# Side-chain swaps in a nanobody against UPF0102 protein F8C82_14500

The nanobody covers a patch of F8C82_14500, a UPF0102 protein from Flavobacteriia, where a helix runs beside a strand. The helix offers side chains to pack against, and the strand offers backbone groups for hydrogen bonding. All structures here, and every verdict on binding, come from computation rather than experiment.

Target: MKNTKQNIGSEGENLAATHLKSLGYEIIGRNLRIKNDELDILAKDGEMLVFVEVKTRVSDTYGVPEDFVNYQKEQHMIRFAENYIFENDWRGESRFDIVAVHYQGRNTVLRHIVDAFYPSA

Starting nanobody: EVQLQASGGGFVQPGGSLRLSCAASGAIDGVLDMGWFRQAPGKEREFVSAIPYKNPNTHYYADSVKGRFTISRDNSKNTVYLQMNSLRAEDTATYYCAWYLPLSPELFRFYWGQGTQVTVSS

This is the structural model for those sequences.
């Protein structure tokens, strides 16, 4: 199996990290694992702990970040966050964010969905 | 509507130096960051360095280039520079400048320049 999916995902993750830094977030870690659960980016927005998943798409259809408003809560992110908070005795606030990266020709468009875990709630 | 022109690449021996520049034109009001990425053959495009527009004393560097590369800017020319010292073979890549701008409260765009080739070989 070639690493084509991994390469696309890695660039998207790099762009997402750049975005978070440009907003003043502190990147705590990337590609973290606890047991069988993975997290793309862990960051802090001030005193807020932010669990970030990066979604990468290459599309020639105008299927913009709105396509991500219909995604489901990911159980592995919830388990990762619960374990991380417990293991580190985190007592502050936390949230789940999605950063969606779309490659559209020469330009790259990014949508940051803050507190996106349950948009249907 | 944002146009970026990067230049300054070339062939250099290990330990040598190069200075890249990237001039921007068009609608750049509201820019968040200006910076550099690079892509070696068969690899993903990776972050190199960035300077926030509003906080010019804050400079970000990838760990692999810290201490060897220096980013700077000249706002009068809408230009960002990358001074690359102590170059190594692993720095060989196409270097892309990038300007990062908001489109709306939730949407953002990386504008990429045409790449400039840097080749470090003895």
């Amino acid at each position: 199996m070639k690493n084509t999916k991994q390469n696309i995902g890695s660039e998207g993750e790099n762009l997402a990290a750049t975005h978070l830094k440009s907003l003043g977030y502190e990147i705590i870690g990337r590609n973290l694992r606890i047991k069988n659960d993975e997290l793309d980016i862990l960051a802090k927005d001030g005193e807020m702990l932010v669990f970030v998943e990066v979604k990468t798409r290459v599309s020639d259809t105008y299927g913009v970040p709105e396509d991500f408003v219909n995604y489901q809560k990911e159980q592995h992110m919830i388990r990762f966050a619960e374990n991380y908070i417990f293991e580190n005795d985190w007592r502050g606030e936390s949230r789940f964010d999605i950063v969606a990266v779309h490659y559209q020709g020469r330009n790259t468009v990014l949508r940051h969905i803050v507190d996106a875990f349950y948009p249907s709630a | 509507e944002v146009q970026l022109q990067a230049s300054g690449g070339g062939f250099v021996q290990p330990g040598g130096s190069l200075r890249l520049s990237c001039a921007a034109s068009g609608a750049i009001d509201g820019v968040l960051d200006m910076g550099w990425f690079r892509q070696a053959p068969g690899k993903e495009r990776e972050f190199v360095s960035a300077i926030p527009y509003k906080n010019p004393n804050t400079h970000y560097y990838a760990d692999s280039v810290k201490g060897r590369f220096t980013i700077s800017r000249d706002n009068s020319k809408n230009t960002v520079y990358l001074q690359m010292n102590s170059l190594r073979a692993e720095d060989t890549a196409t270097y892309y400048c990038a300007w990062y701008l908001p489109l709306s409260p939730e949407l953002f765009r990386f504008y990429w320049g045409q790449g400039t080739q840097v080749t470090v070989s003895s």

Numbering is sequential along each chain, not by an antibody scheme, and residues are the nanobody's unless marked as the target's. In CDR3, E106, F108 and F110 pair their backbones with target H112, L110 and T108. Framework residues F37 and W112 rest on target L15, while R45 forms a salt bridge with target E11. Each mutant is made from, and compared with, the working design, meaning the best so far.

## Y100R

Y100 in CDR3 lies against target H19 and hydrogen-bonds to it. Swapping it for arginine brings a large predicted loss, with no reliable placement on the target. A long, charged chain probably cannot reproduce the ring's fit.

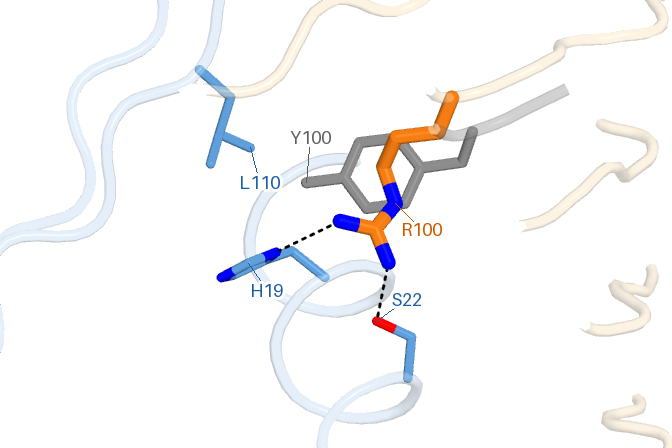
Y100R near target H19, S22 and L110, with the old side chain gray, the new one orange and target residues blue. Here and below, any dashes link polar atoms that lie close in one sampled model; a bond that most other predictions lack is treated as absent in the text.

## Y100K/Y111Q

Lysine replaces the same partner of target H19, and glutamine replaces Y111, a CDR3 residue with no consistent contact. The modelled interaction gets much weaker and the binding geometry is uncertain. Lysine may share arginine's problem, but either swap could be responsible.

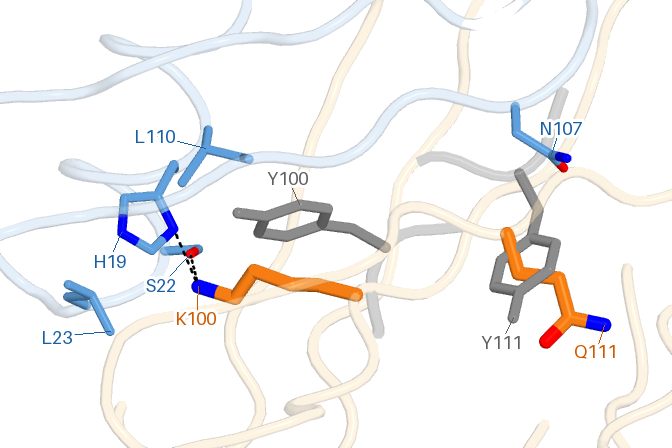
Y100K/Y111Q with target H19, S22 and N107.

## R109V

R109 in CDR3, which only grazes target N107, T108 and V109, becomes valine. The modelled interface improves, and R109V enters the working design.

The valine makes equally slight contact, but Y111 and W112 now settle against target N107. Branching at the β-carbon favors an extended backbone, so valine may help CDR3 line up with the target strand.

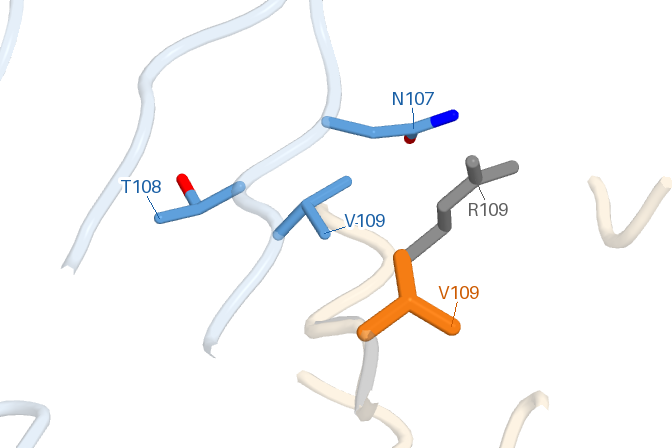
R109V beside target N107, T108 and V109.

## L32F/V109F

Phenylalanines replace L32 in CDR1, which brushes target S22, and the new V109, which skims the target strand. The predicted loss is large, and no dependable pose emerges. Giving up valine's strand preference could explain it, though the swaps are not separated.

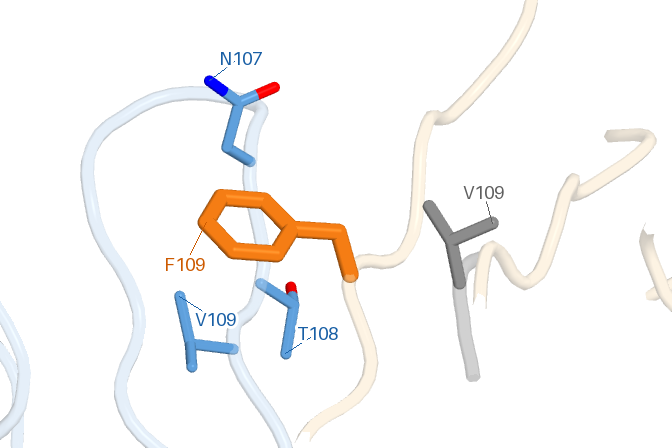
V109F with target N107, T108 and V109.

## F110Y

F110 sits on target L15 and T18 while its backbone pairs with target T108. Tyrosine adds just a hydroxyl, yet the modelled interface deteriorates sharply. With no trustworthy pose, the contacts cannot say why.

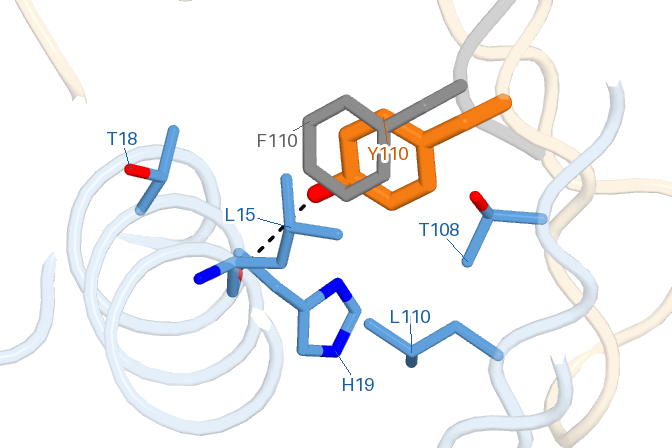
F110Y among target L15, T18, H19 and T108.

## Y100F

This swap removes the hydroxyl from Y100, which now touches target S22 as well as hydrogen-bonding to target H19. A large predicted loss follows, leaving the placement uncertain. Since the ring remains, the hydrogen bond probably matters.

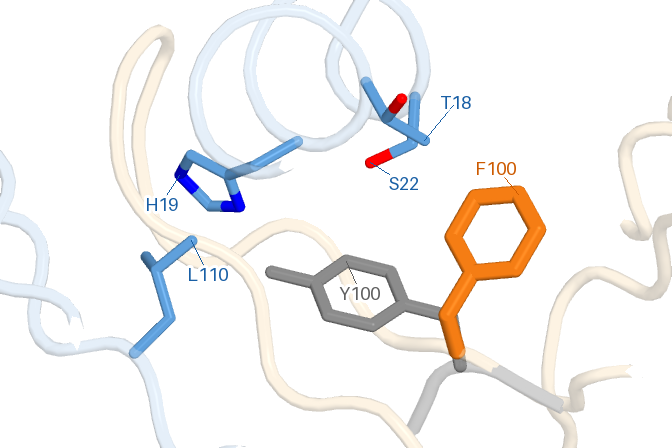
Y100F laid onto the earlier design's pose, near target T18, H19 and S22.

## Y111S

Y111, now resting on target N107, shrinks to serine. The modelled interaction becomes far weaker, with no well-defined complex. Serine is likely too short to supply the ring's packing.

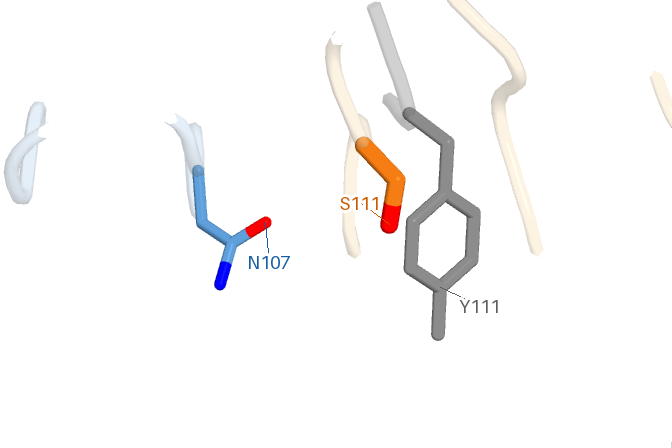
Y111S next to target N107.

## V109H/Y111Q

Histidine replaces V109, in light contact with the target strand, and glutamine replaces the Y111 ring on target N107. The result is a large predicted loss and an unresolved pose. Both the strand-favoring residue and the ring are gone, and either may contribute.

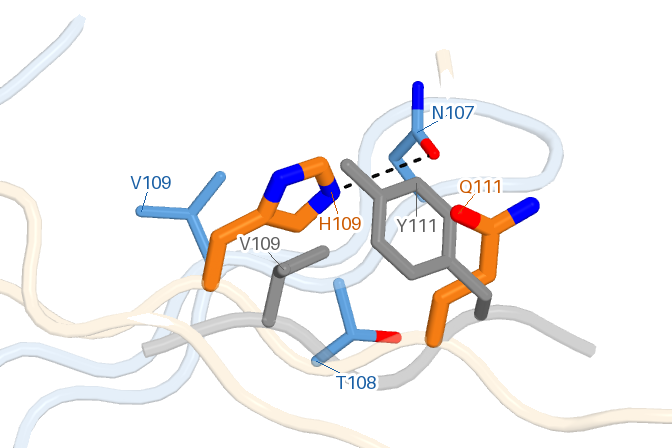
V109H/Y111Q along target N107, T108 and V109.

## P102R

P102 in CDR3 has no lasting contact with the target. Arginine here gives a predicted gain, so P102R is carried forward with R109V.

The arginine finds no steady partner either. Elsewhere, L107 gains packing against target V109, and R45 loses a backbone hydrogen bond to target N14. The contacts do not clearly explain the gain, although removing proline's constraint may let the loop sit better.

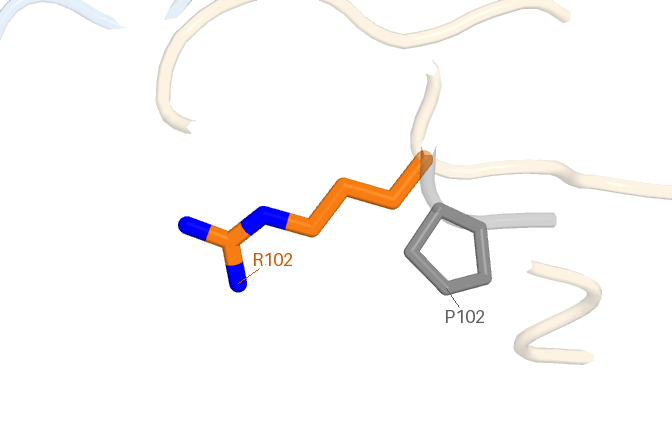
P102R, with no target residue close enough to draw.

## D33V/F108V

Valines replace D33 in CDR1, which touches target S22, and F108, which spans target H19, L23 and L110. The modelled interface deteriorates badly and no credible pose remains. Valine probably cannot fill the ring's space, though D33V may also play a part.

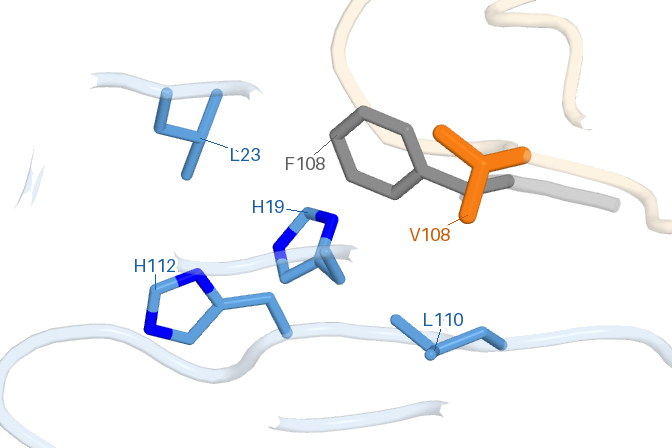
F108V amid target H19, L23, L110 and H112.

## D33L/Y100H

D33, against target S22, becomes leucine. Y100, which touches target S22 and hydrogen-bonds to target H19, becomes histidine. The modelled interaction gets stronger, and both swaps join the working design.

L33 reaches target T18 as well as S22, while H100 keeps the packing and hydrogen bond with target H19. Y60 now meets target K21, F108 meets target H112, and E44 hydrogen-bonds to the backbone of target E11, although F110 loses packing against target T108. Leucine plausibly covers more of the helix while histidine preserves a polar ring, but neither can be credited alone.

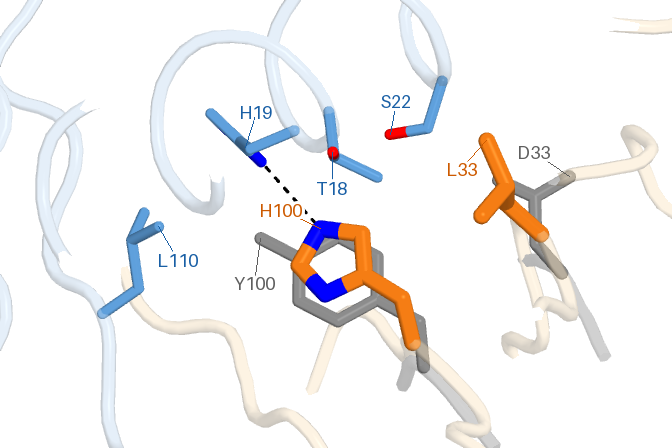
D33L/Y100H with target T18, H19 and S22.

## F110Y in the updated working design

F110 still lies on target L15 and T18 when it is again swapped for tyrosine. This time the modelled interaction is essentially unchanged, and F110 stays.

The tyrosine keeps those contacts and adds hydrogen bonding to the helix at target L15 and H19, which may only repay the cost of burying a hydroxyl. The contrast with the earlier F110Y shows that a swap's predicted effect depends on the surrounding sequence.

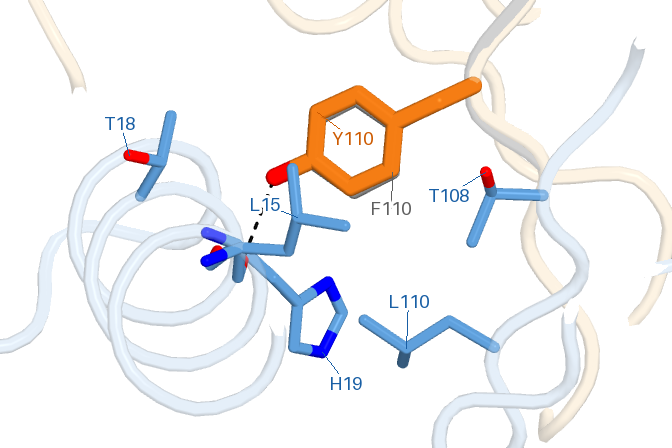
F110Y with target L15, T18, H19 and T108.

## F108Y

F108, lying against target H19, L110 and H112, gains a hydroxyl. There is no appreciable predicted gain or loss, so the swap is not kept. Tyrosine makes the same contacts, suggesting that the ring does the work.

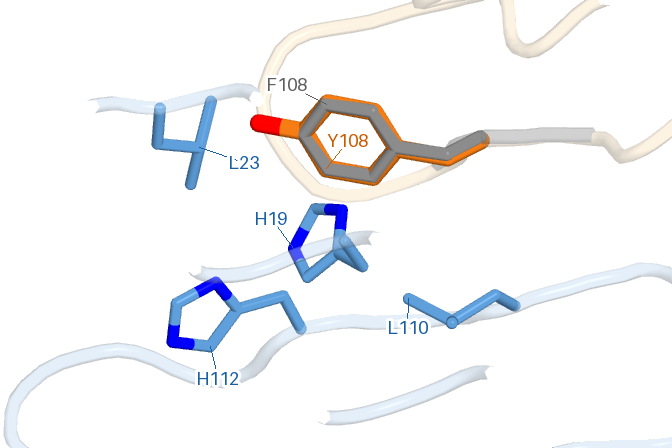
F108Y near target H19, L110 and H112.

## L33Y/F108H

Tyrosine replaces L33 on target T18 and S22, and histidine replaces F108 on target H19, L110 and H112. The modelled interaction weakens greatly.

Y33 no longer touches target T18, and H108 misses target H112. E44 and R45 lose hydrogen bonds to target E11 and Y60 leaves target K21, though R45 regains its bond to target N14. Such scattered changes suggest that the pair shifts how the nanobody sits.

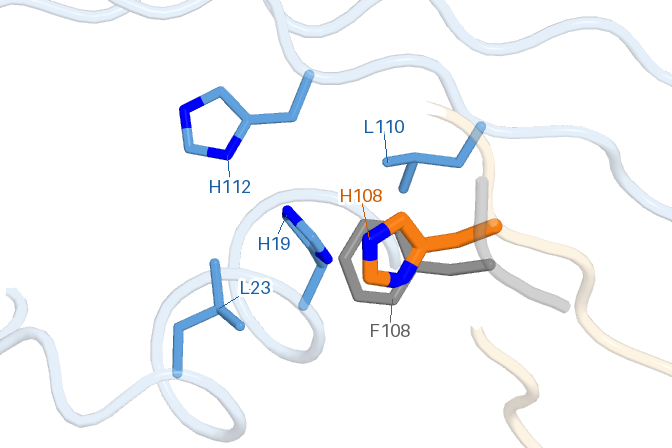
F108H near target H19, L110 and H112.

## F108E

Glutamate takes the place of the F108 ring on target H19, L110 and H112. The predicted loss is large, and the nanobody cannot be placed with confidence. This partly hydrophobic site probably penalizes both the missing ring and a buried charge.

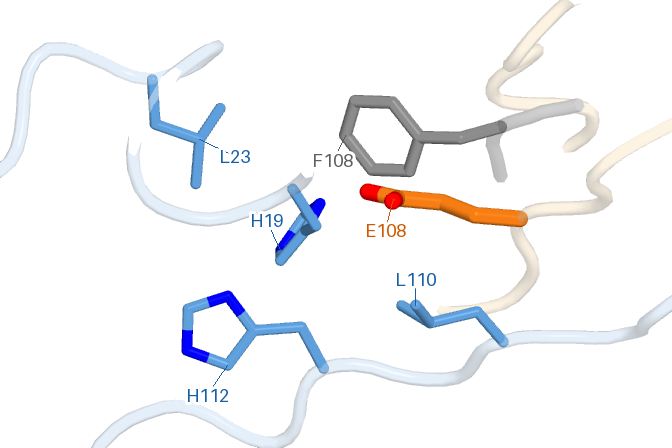
F108E among target H19, L23, L110 and H112.

## L32V/E106D

Two side chains shorten: L32, now resting on target S22, and E106, which forms a salt bridge with target R111. The modelled interface holds about level, and neither swap is adopted.

V32 still reaches target S22. D106 packs against target R111 and retains both the salt bridge and the backbone pairing with target H112, so both positions appear to tolerate a shorter residue of similar chemistry.

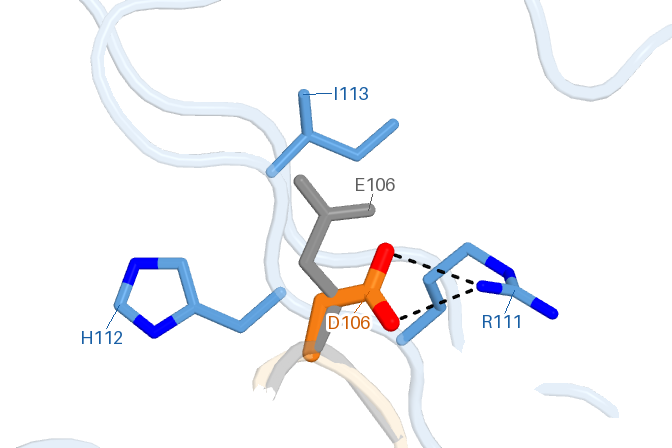
E106D beside target R111, H112 and I113.

## L32F/F110L

L32, on target S22, grows to phenylalanine, while F110, on target L15 and T18, becomes leucine. Together they produce a large predicted loss.

F32 adds a contact with target L23, but L110 and L33 of the nanobody both lose target T18, which F47 now touches. E44 and R45 give up hydrogen bonds to target E11, and E44 finds target S10 instead. Leucine may be too small to span the helix surface, but L32F, present in an earlier predicted loss too, could also be the cause.

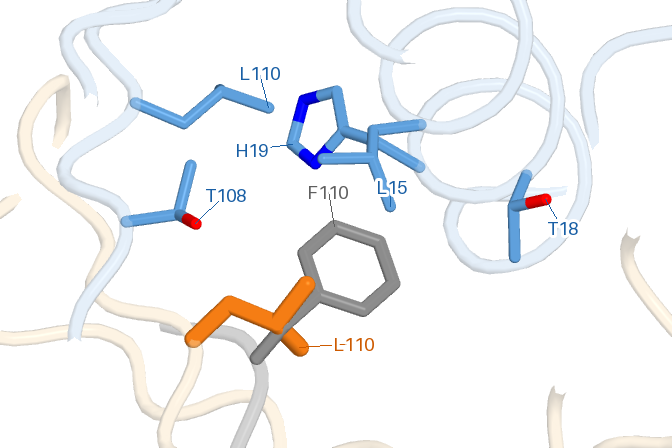
F110L with target L15, T18 and T108.

## R102K/L107F

Lysine replaces R102, now faintly touching target L23, and phenylalanine replaces L107 on target V109 and R111. The modelled interaction is about as strong as before, and the working design stands.

K102 has no stable contact, and F107 keeps only target R111. Neither position seems to depend on one exact side chain.

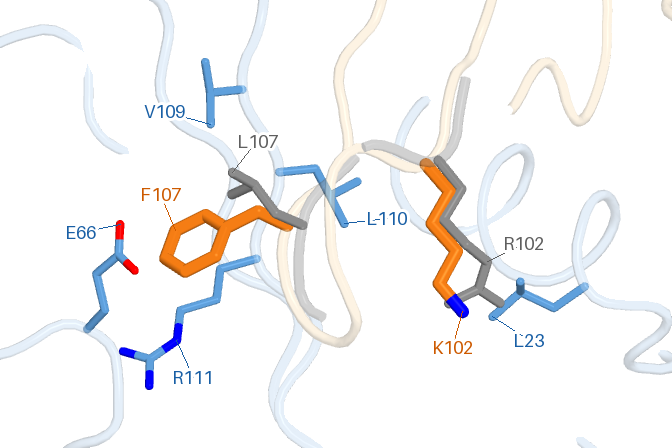
R102K/L107F with target L23, V109 and R111.

## The final design and what the predictions favor

The best design overall is D33L/Y100H/P102R/R109V, with a confidently modelled interface and a large predicted gain over the start.

Final nanobody: EVQLQASGGGFVQPGGSLRLSCAASGAIDGVLLMGWFRQAPGKEREFVSAIPYKNPNTHYYADSVKGRFTISRDNSKNTVYLQMNSLRAEDTATYYCAWHLRLSPELFVFYWGQGTQVTVSS

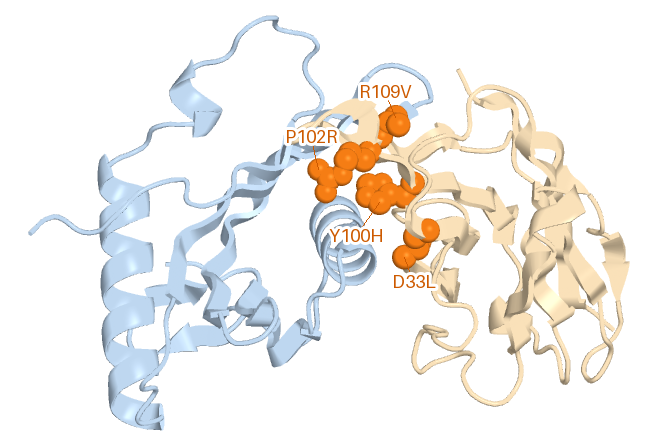
The whole final complex, with the target pale blue, the nanobody pale orange and the side chains of D33L/Y100H/P102R/R109V as orange spheres.

Along the target strand, the predictions favor backbone pairing through nanobody positions 106, 108 and 110. They suit an acidic residue at 106 facing target R111, phenylalanine or tyrosine at 108, valine at 109 and tyrosine at 111. Phenylalanine is the safer choice at 110, over target L15 and T18, since tyrosine is tolerated in only one of two backgrounds.

On the helix, they favor a hydrogen-bonding ring at 100 for target H19, best seen as histidine combined with leucine at 33. Framework residues F37 and W112 cover target L15, and E44 and R45 engage target E11. Away from steady contact, arginine fares better than proline at 102.

The predictions argue against arginine or phenylalanine at 100, glutamate at 108 and serine at 111. Other small residues at 108 or 110, and aromatic rings at 32, 33 or 109, also look unfavorable, though that evidence comes only from paired swaps.